# Fitting a nanobody to an ancillary SecYEG translocon subunit

The site considered here, on an ancillary SecYEG translocon subunit from Enterobacteriaceae, is a mostly helical surface where greasy side chains lie among charged ones. A binder must displace water from it while compensating the polar groups it buries. All structures and binding effects below are computed predictions, not experimental measurements.

Target sequence: MPADSKNTYGAFASLELAQQFVDKNDLQNAEKQLQQGLTAASDDNLKSVINMRLARVQLQLKQPDAALKTLDAVKGEGWTAIVADLRGEILLSKGDKQGRKQHGKRREKRCLTGAQRNDAYENK

Starting nanobody: QLQLVESGGGLVQAGGSMRLSCAASGTISGDIIGWHRQAPGKQRELVAKIFGTSTSYDDSVKGRFTISRDNTKNTVYLQMNSLKVEDTAVYYCAAIPVRAPFRNYWGQGTQVTVSS

The two are predicted to dock like this:
């Protein structure tokens, strides 16, 4: 029943419709429903969930700059880790596409493998 | 898959009280949990929601309804006081995960009937 509703009379209806569009791989309409859900949402936590899902859809639509902007709207102490995880994923995707390498990340991986880590713990 | 089961509905006189329960098959402490209701011939509406310690309510139920959570039982409650005939509806529990996957979960609903 709520799944057949075309219009959103609440942010939950928009989230449900967006899920249905994602299931059909209709990312453009999923984005539209999530954007509509933002105008209907009445509190910050619901807006934050909608923005997190919107940013993920925008990344899948190959719009990483839009995804970063959308993610900047997610606020609150409880959201910090989740936001950081997705931001890193978007930035890595941009870096790979543009042929840029994260300078410290490649060097850091080589330095952190194996034996050095074990020796450091034992010498404490 | 997360499963939600509502319970506690039934018949109650106007002015009375009732507590609904939404029992989850797994951990829901990281999800937004909402109680919704749908009266005959009307659209489903959000009544109350909880995320962490944050709660919010529809204006029609503020001061009468209280949403709460017991994390040791993976259960969310809706305490309904000063019930009115207009509160008659099927009440649904919904969970919205904050992390992937992007699926929403709904219970099957429990009927609340408020008689005058």
């Amino acid at each position: 029943m709520p799944a057949d509703s075309k219009n959103t009379y609440g942010a939950f209806a928009s989230l449900e419709l967006a899920q249905q569009f994602v299931d059909k791989n209709d990312l453009q309409n999923a984005e539209k429903q999530l954007q509509q859900g933002l105008t209907a949402a009445s509190d910050d936590n619901l807006k934050s969930v909608i923005n997190m899902r919107l940013a993920r859809v925008q990344l899948q639509l190959k719009q990483p700059d839009a995804a970063l902007k959308t993610l900047d709207a997610v606020k609150g102490e409880g959201w910090t880790a989740i936001v950081a995880d997705l931001r890193g994923e978007i930035l890595l995707s941009k870096g790979d596409k543009q042929g840029r390498k994260q300078h410290g990340k490649r060097r850091e991986k080589r330095c952190l493998t194996g034996a050095q880590r074990n020796d450091a713990y034992e010498n404490k | 898959q997360l499963q939600l089961v509502e319970s506690g509905g039934g018949l109650v006189q106007a002015g009375g009280s009732m507590r609904l329960s939404c029992a989850a098959s797994g951990t829901i402490s990281g999800d937004i949990i909402g109680w919704h209701r749908q009266a005959p011939g009307k659209q489903r509406e959000l009544v109350a929601k909880i995320f962490g310690t944050s709660t919010s309510y529809d204006d029609s139920v503020k001061g009468r309804f209280t949403i709460s959570r017991d994390n040791t039982k993976n259960t969310v409650y809706l305490q309904m006081n000063s019930l009115k005939v207009e509160d008659t509806a099927v009440y649904y529990c919904a969970a919205i995960p904050v992390r992937a996957p992007f699926r929403n979960y709904w219970g099957q609903g429990t009927q609340v009937t408020v008689s005058s």

Numbering runs sequentially along each chain, without an antibody scheme. The nanobody meets the target through its framework and its binding loops, CDR1 to CDR3. Each trial modifies the current lead, the best design so far, and is judged against it.

## 1. p.Asn104Tyr

Following p.Asn104Tyr, the complex shows greatly impaired predicted binding. In CDR3, Asn104 hydrogen-bonds to target Glu16 and Arg53, and through its backbone to Gln19. The variant cannot be placed reliably, perhaps because tyrosine is too bulky for this polar niche.

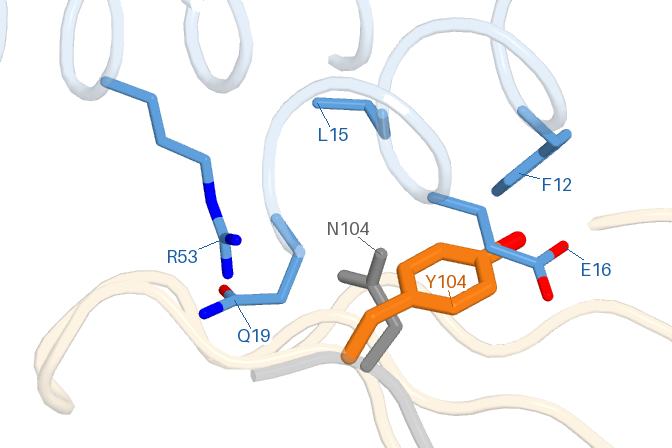
Binder p.Asn104Tyr (old side chain gray, new orange) with target Glu16, Gln19 and Arg53 (blue). Here and below, any dashes link polar atoms that lie close in one sampled model; the text follows the consensus of the predictions, so the two can differ.

## 2. p.Asn104Gln

As for p.Asn104Gln, the nanobody is predicted to bind more loosely. Glutamine keeps asparagine's partners and adds packing and a hydrogen bond with target Leu15, but the binder shifts. Accommodating the longer amide may cost more than those contacts repay.

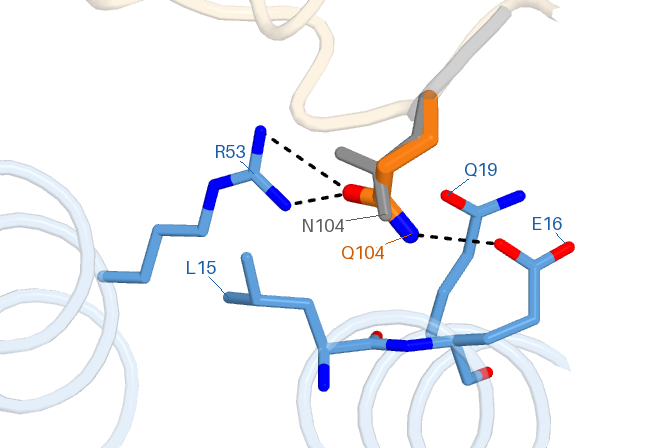
Binder p.Asn104Gln with target Leu15, Glu16, Gln19 and Arg53.

## 3. p.Ile96Gln

With p.Ile96Gln in place, modelled binding is weaker than for the current lead. Ile96 in CDR3 rests against target Phe12 and Leu15, whereas glutamine only grazes Gln19 and Arg53 in a different binding arrangement. A polar amide probably makes a poor cover for that hydrophobic patch.

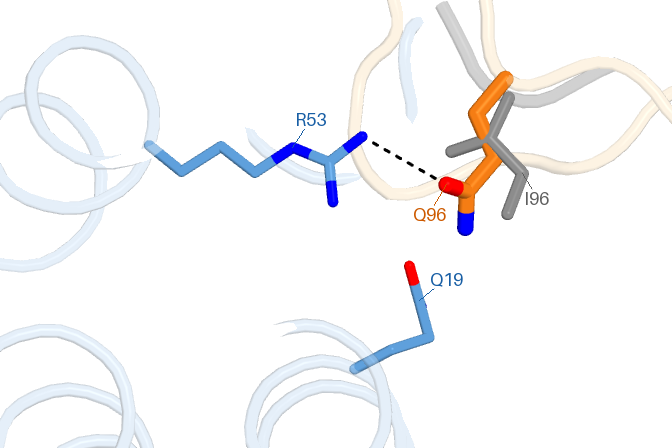
Binder p.Ile96Gln with target Gln19 and Arg53, the old binder superimposed on the new pose.

## 4. p.Asn104Ala

The short version for p.Asn104Ala: much worse predicted binding. No dependable arrangement emerges, and a methyl group cannot replace asparagine's hydrogen bonds to target Glu16 and Arg53. Excess bulk alone therefore seems insufficient to explain this position's sensitivity.

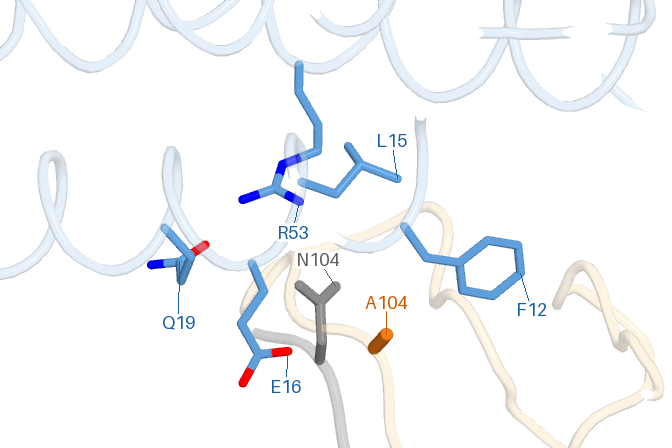
Binder p.Asn104Ala with target Glu16, Gln19 and Arg53.

## 5. p.Val98Pro and p.Asn104Ala

Swapping in p.Val98Pro and p.Asn104Ala is expected to leave a weaker binder. Val98 in CDR3 touches target Trp79 and Ile82; proline keeps only Trp79. In the shifted complex, Ala104 lies against target Phe12, without asparagine's hydrogen bonds. The setback is smaller than with alanine alone, so proline may soften it, though the contacts do not show how.

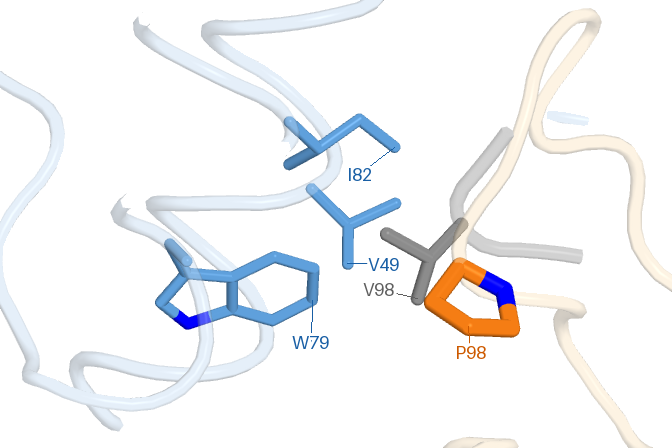
Binder p.Val98Pro with target Val49, Trp79 and Ile82.

## 6. p.Val98Phe

For the p.Val98Phe variant, predicted affinity falls sharply. Valine fits against target Trp79 and Ile82, but the variant has no trustworthy placement. Both residues are hydrophobic, which suggests that the ring lacks room.

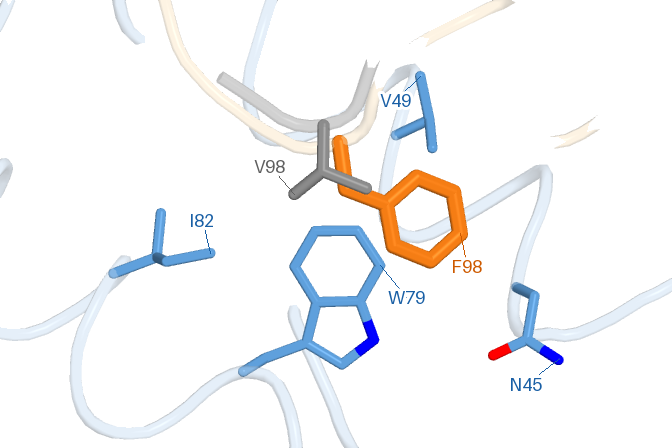
Binder p.Val98Phe with target Val49, Trp79 and Ile82.

## 7. p.Arg99Phe

Following p.Arg99Phe, computed binding is impaired. Arg99 in CDR3 leans on target Ile82 and forms a salt bridge with Asp85. Phenylalanine keeps Ile82 and reaches target Tyr121 as the binder shifts, but this packing apparently cannot replace the charge pair.

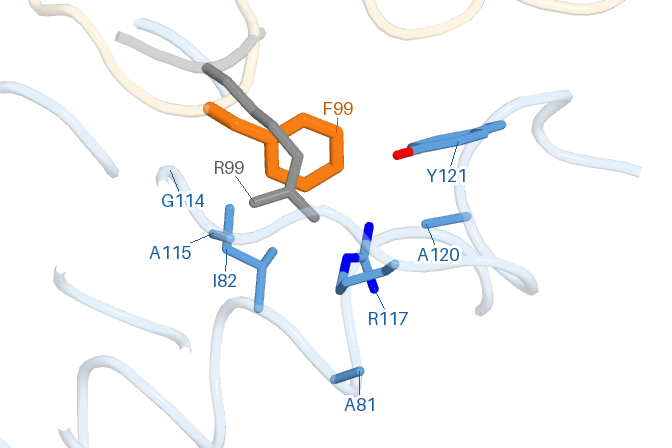
Binder p.Arg99Phe with target Ala81, Ile82 and Tyr121.

## 8. p.Val98Ile and p.Asn104Gln

Given p.Val98Ile and p.Asn104Gln, the nanobody is predicted to bind more loosely. Ile98 preserves valine's contacts, while Gln104 retains only the hydrogen bond to target Glu16 in a shifted complex. Glutamine was already unfavorable alone, so isoleucine's own effect remains unclear.

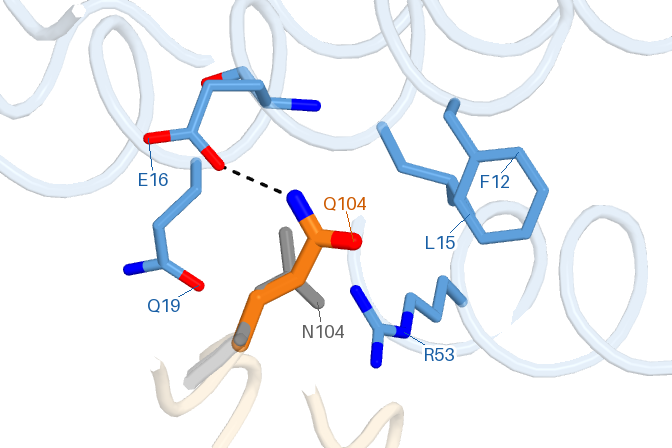
Binder p.Asn104Gln with target Glu16, Gln19 and Arg53.

## 9. p.Phe102Ile and p.Asn104Thr

With p.Phe102Ile and p.Asn104Thr in place, predicted binding is weaker. Phe102 in CDR3 lies against target Arg53 and Arg56; isoleucine offers just a backbone hydrogen bond to Arg53. Thr104 loses asparagine's bonds and merely brushes target Phe12 and Leu15, and binder Arg99 loses its salt bridge. Neither substitution can be singled out.

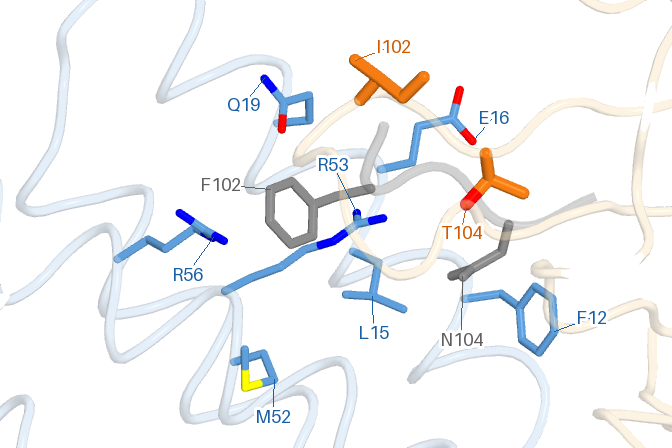
Binder p.Phe102Ile and p.Asn104Thr with target Phe12, Leu15, Arg53 and Arg56.

## 10. p.Phe51Leu and p.Asn104Arg

The short version for p.Phe51Leu with p.Asn104Arg: much worse expected binding. In the current lead, Phe51 of CDR2 contacts target Asn45 and Trp79. The variant yields no reliable complex. Losing that ring could hurt, as could putting a long, positive side chain near target Arg53.

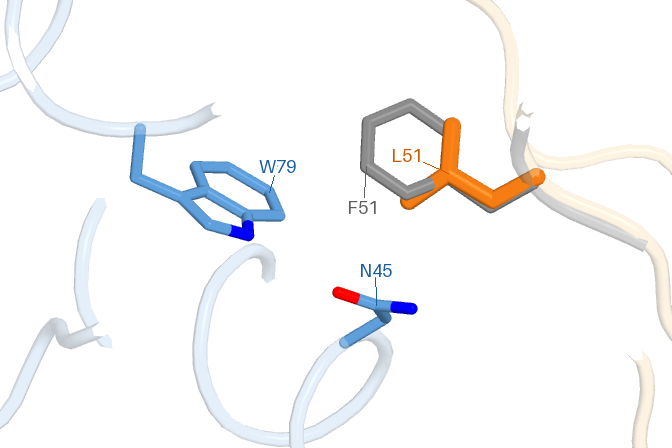
Binder p.Phe51Leu with target Asn45 and Trp79, the variant superimposed on the earlier pose.

## 11. p.Ser54Thr

Swapping in p.Ser54Thr is predicted to leave a roughly equal binder, and the current lead stays. Ser54 in CDR2 hydrogen-bonds to target Asn45, which threonine hardly reaches. That bond may be worth little, as is common where water can stand in.

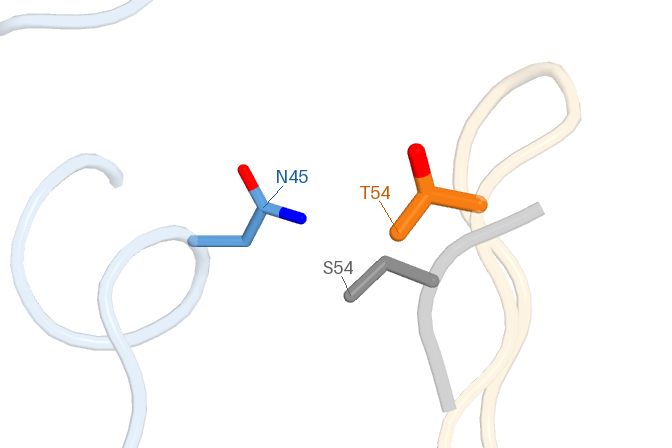
Binder p.Ser54Thr with target Asn45.

## 12. p.Arg103Leu

For the p.Arg103Leu variant, modelled affinity falls. Arg103 in CDR3 lies along target Gln19 and pairs with Asp23, whereas leucine makes only a backbone hydrogen bond to target Arg53. The binder shifts, and its Asn104 lets go of target Glu16. The cost may thus include both the salt bridge and a disturbed neighbor.

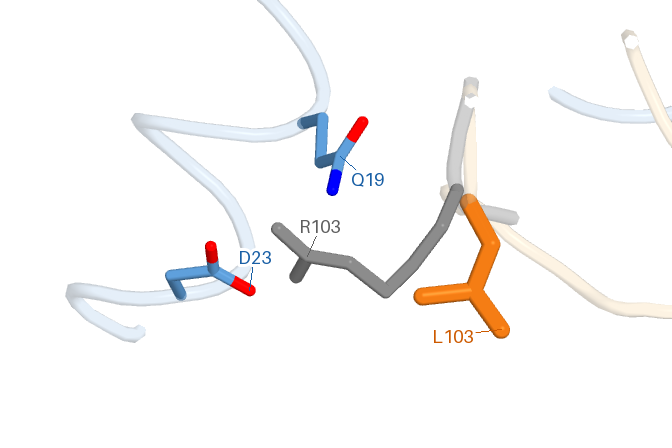
Binder p.Arg103Leu with target Gln19 and Asp23.

## 13. p.Arg99Leu and p.Phe102Pro

Following p.Arg99Leu and p.Phe102Pro, predicted binding is impaired. Leu99 keeps target Ile82 but cannot pair with Asp85, and Pro102 keeps target Arg53 but loses Arg56. The missing charge echoes trial 7, although either substitution could be responsible.

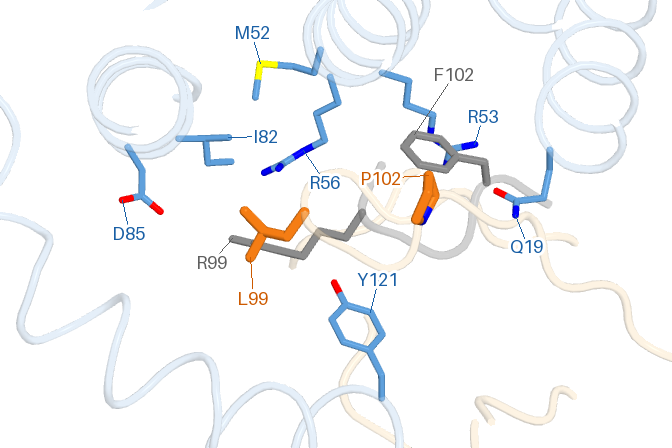
Binder p.Arg99Leu and p.Phe102Pro with target Arg53, Arg56, Ile82 and Asp85.

## 14. p.Ile96Ser and p.Arg103Asn

Carrying p.Ile96Ser and p.Arg103Asn, the nanobody is expected to bind more loosely. It docks differently, with Ser96 hydrogen-bonding to target Arg53 instead of covering Phe12 and Leu15. Asn103 gives up the salt bridge to target Asp23 and finds no lasting partner. Both losses plausibly contribute.

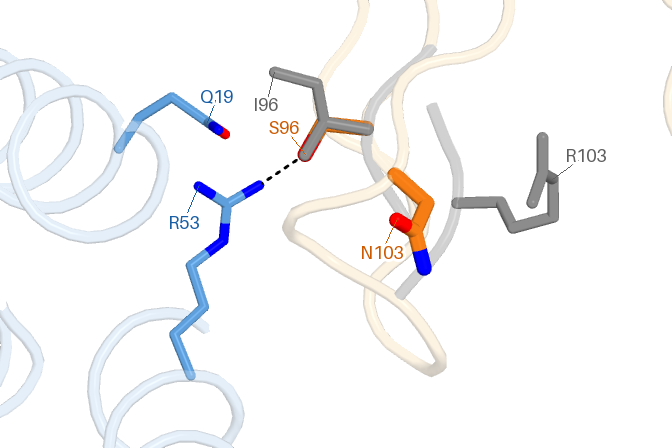
Binder p.Ile96Ser and p.Arg103Asn with target Gln19 and Arg53, the old binder superimposed on the new pose.

## 15. p.Pro97Asp

With p.Pro97Asp in place, predicted binding is stronger, and this variant becomes the current lead. Old and new residues alike hydrogen-bond to target Arg53 through the backbone, and after a shift the backbone of binder Arg103 joins in. Removing proline's constraint may let CDR3 settle better. Negative charge near Arg53 could also help, though no salt bridge to it appears.

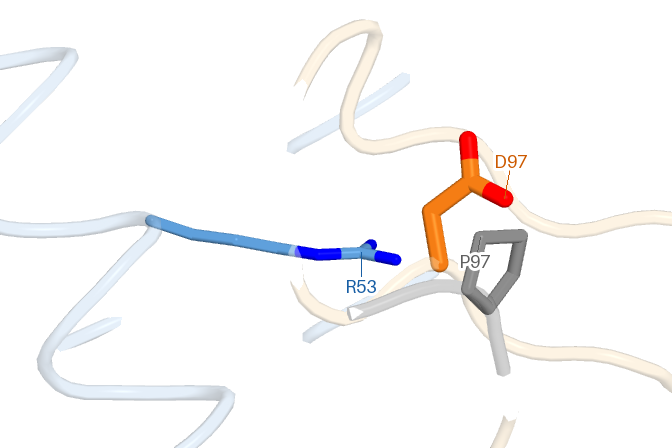
Binder p.Pro97Asp with target Arg53.

## 16. p.Ile32Tyr

The short version for p.Ile32Tyr: about the same predicted binding, so the current lead stays. Ile32 in CDR1 now touches target Asn45 and Val49. Tyrosine adds target Phe12 and Leu46, plus a hydrogen bond to Asp43, as the binder shifts. These richer contacts do not explain the level result.

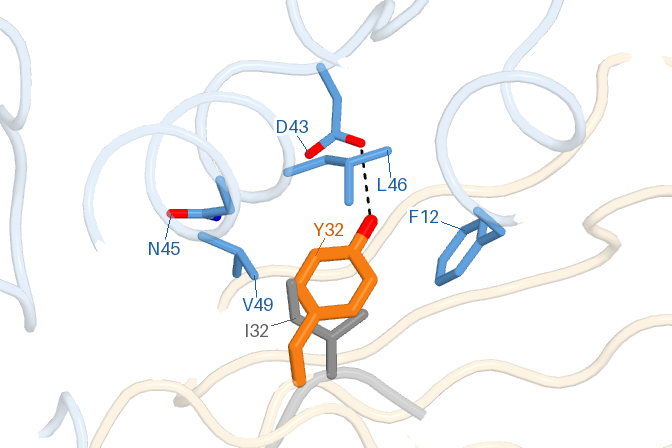
Binder p.Ile32Tyr with target Phe12, Asp43, Asn45, Leu46 and Val49.

## 17. p.Ile96Phe

Swapping in p.Ile96Phe is predicted to give a much stronger binder, and Phe96 joins Asp97 in the current lead. Phenylalanine meets target Phe12 and Leu15, as isoleucine did, while the binder shifts and its Arg103 gains a hydrogen bond to target Gln19. The ring probably covers the hydrophobic patch more fully, consistent with the poorer showing of variants bearing glutamine or serine here.

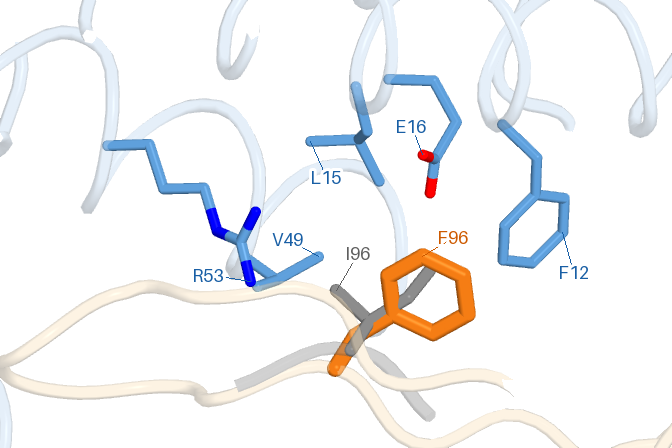
Binder p.Ile96Phe with target Phe12, Leu15 and Val49.

## 18. p.Ile32Tyr and p.Asp97Glu

For the variant with p.Ile32Tyr and p.Asp97Glu, computed affinity rises, and both are kept. Tyr32 again extends isoleucine's contacts to target Phe12, Leu46 and Asp43, while Glu97 preserves the backbone bond to target Arg53. Tyrosine was neutral in an earlier lead and glutamate is untested alone, so the gain belongs to the pair.

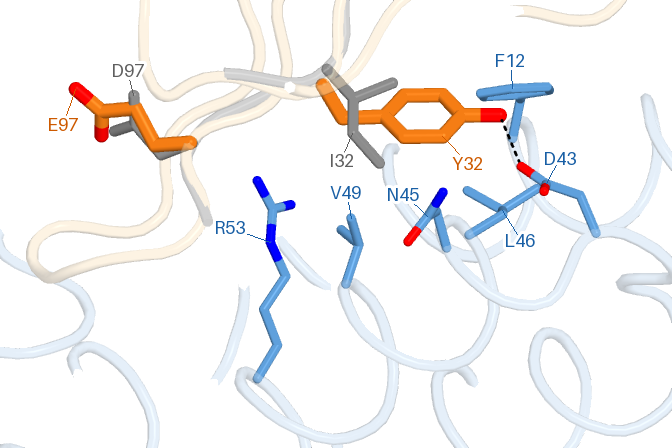
Binder p.Ile32Tyr and p.Asp97Glu with target Phe12, Asp43, Leu46 and Arg53.

## What this target wants from a binder

The best design carries p.Ile32Tyr, p.Ile96Phe and p.Pro97Glu. It has a confidently modelled interface and is predicted to bind far better than the start.

Final sequence: QLQLVESGGGLVQAGGSMRLSCAASGTISGDYIGWHRQAPGKQRELVAKIFGTSTSYDDSVKGRFTISRDNTKNTVYLQMNSLKVEDTAVYYCAAFEVRAPFRNYWGQGTQVTVSS

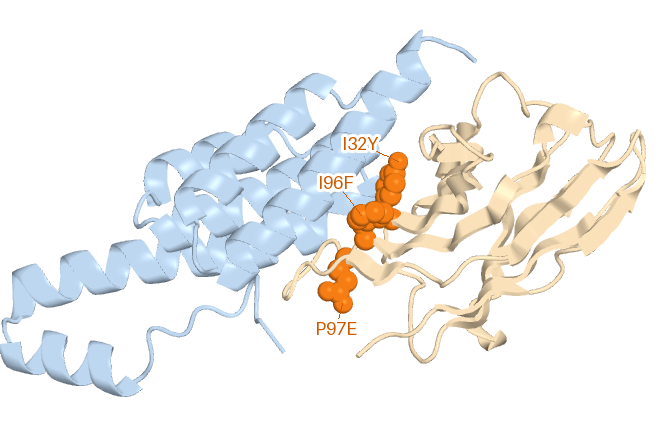
The final complex, with the target pale blue, the binder pale orange and side chains differing from the start as orange spheres.

The predictions favor an interface carried mainly by CDR3. They prefer an aromatic ring at binder position 96 over target Phe12 and Leu15, but compact valine at 98 against target Trp79 and Ile82. They favor arginines at 99 and 103, paired with target Asp85 and Asp23, and asparagine's short amide at 104, bonded to target Glu16 and Arg53. An acidic residue suits 97, with glutamate doing best alongside Tyr32. Binder Phe51 and Phe102 seem worth keeping, though neither is tested alone, while position 54 tolerates threonine.

The predictions argue against polar residues at 96, a bulky ring at 98, hydrophobic replacements for either arginine, and every alternative tried at 104, even the closely related glutamine.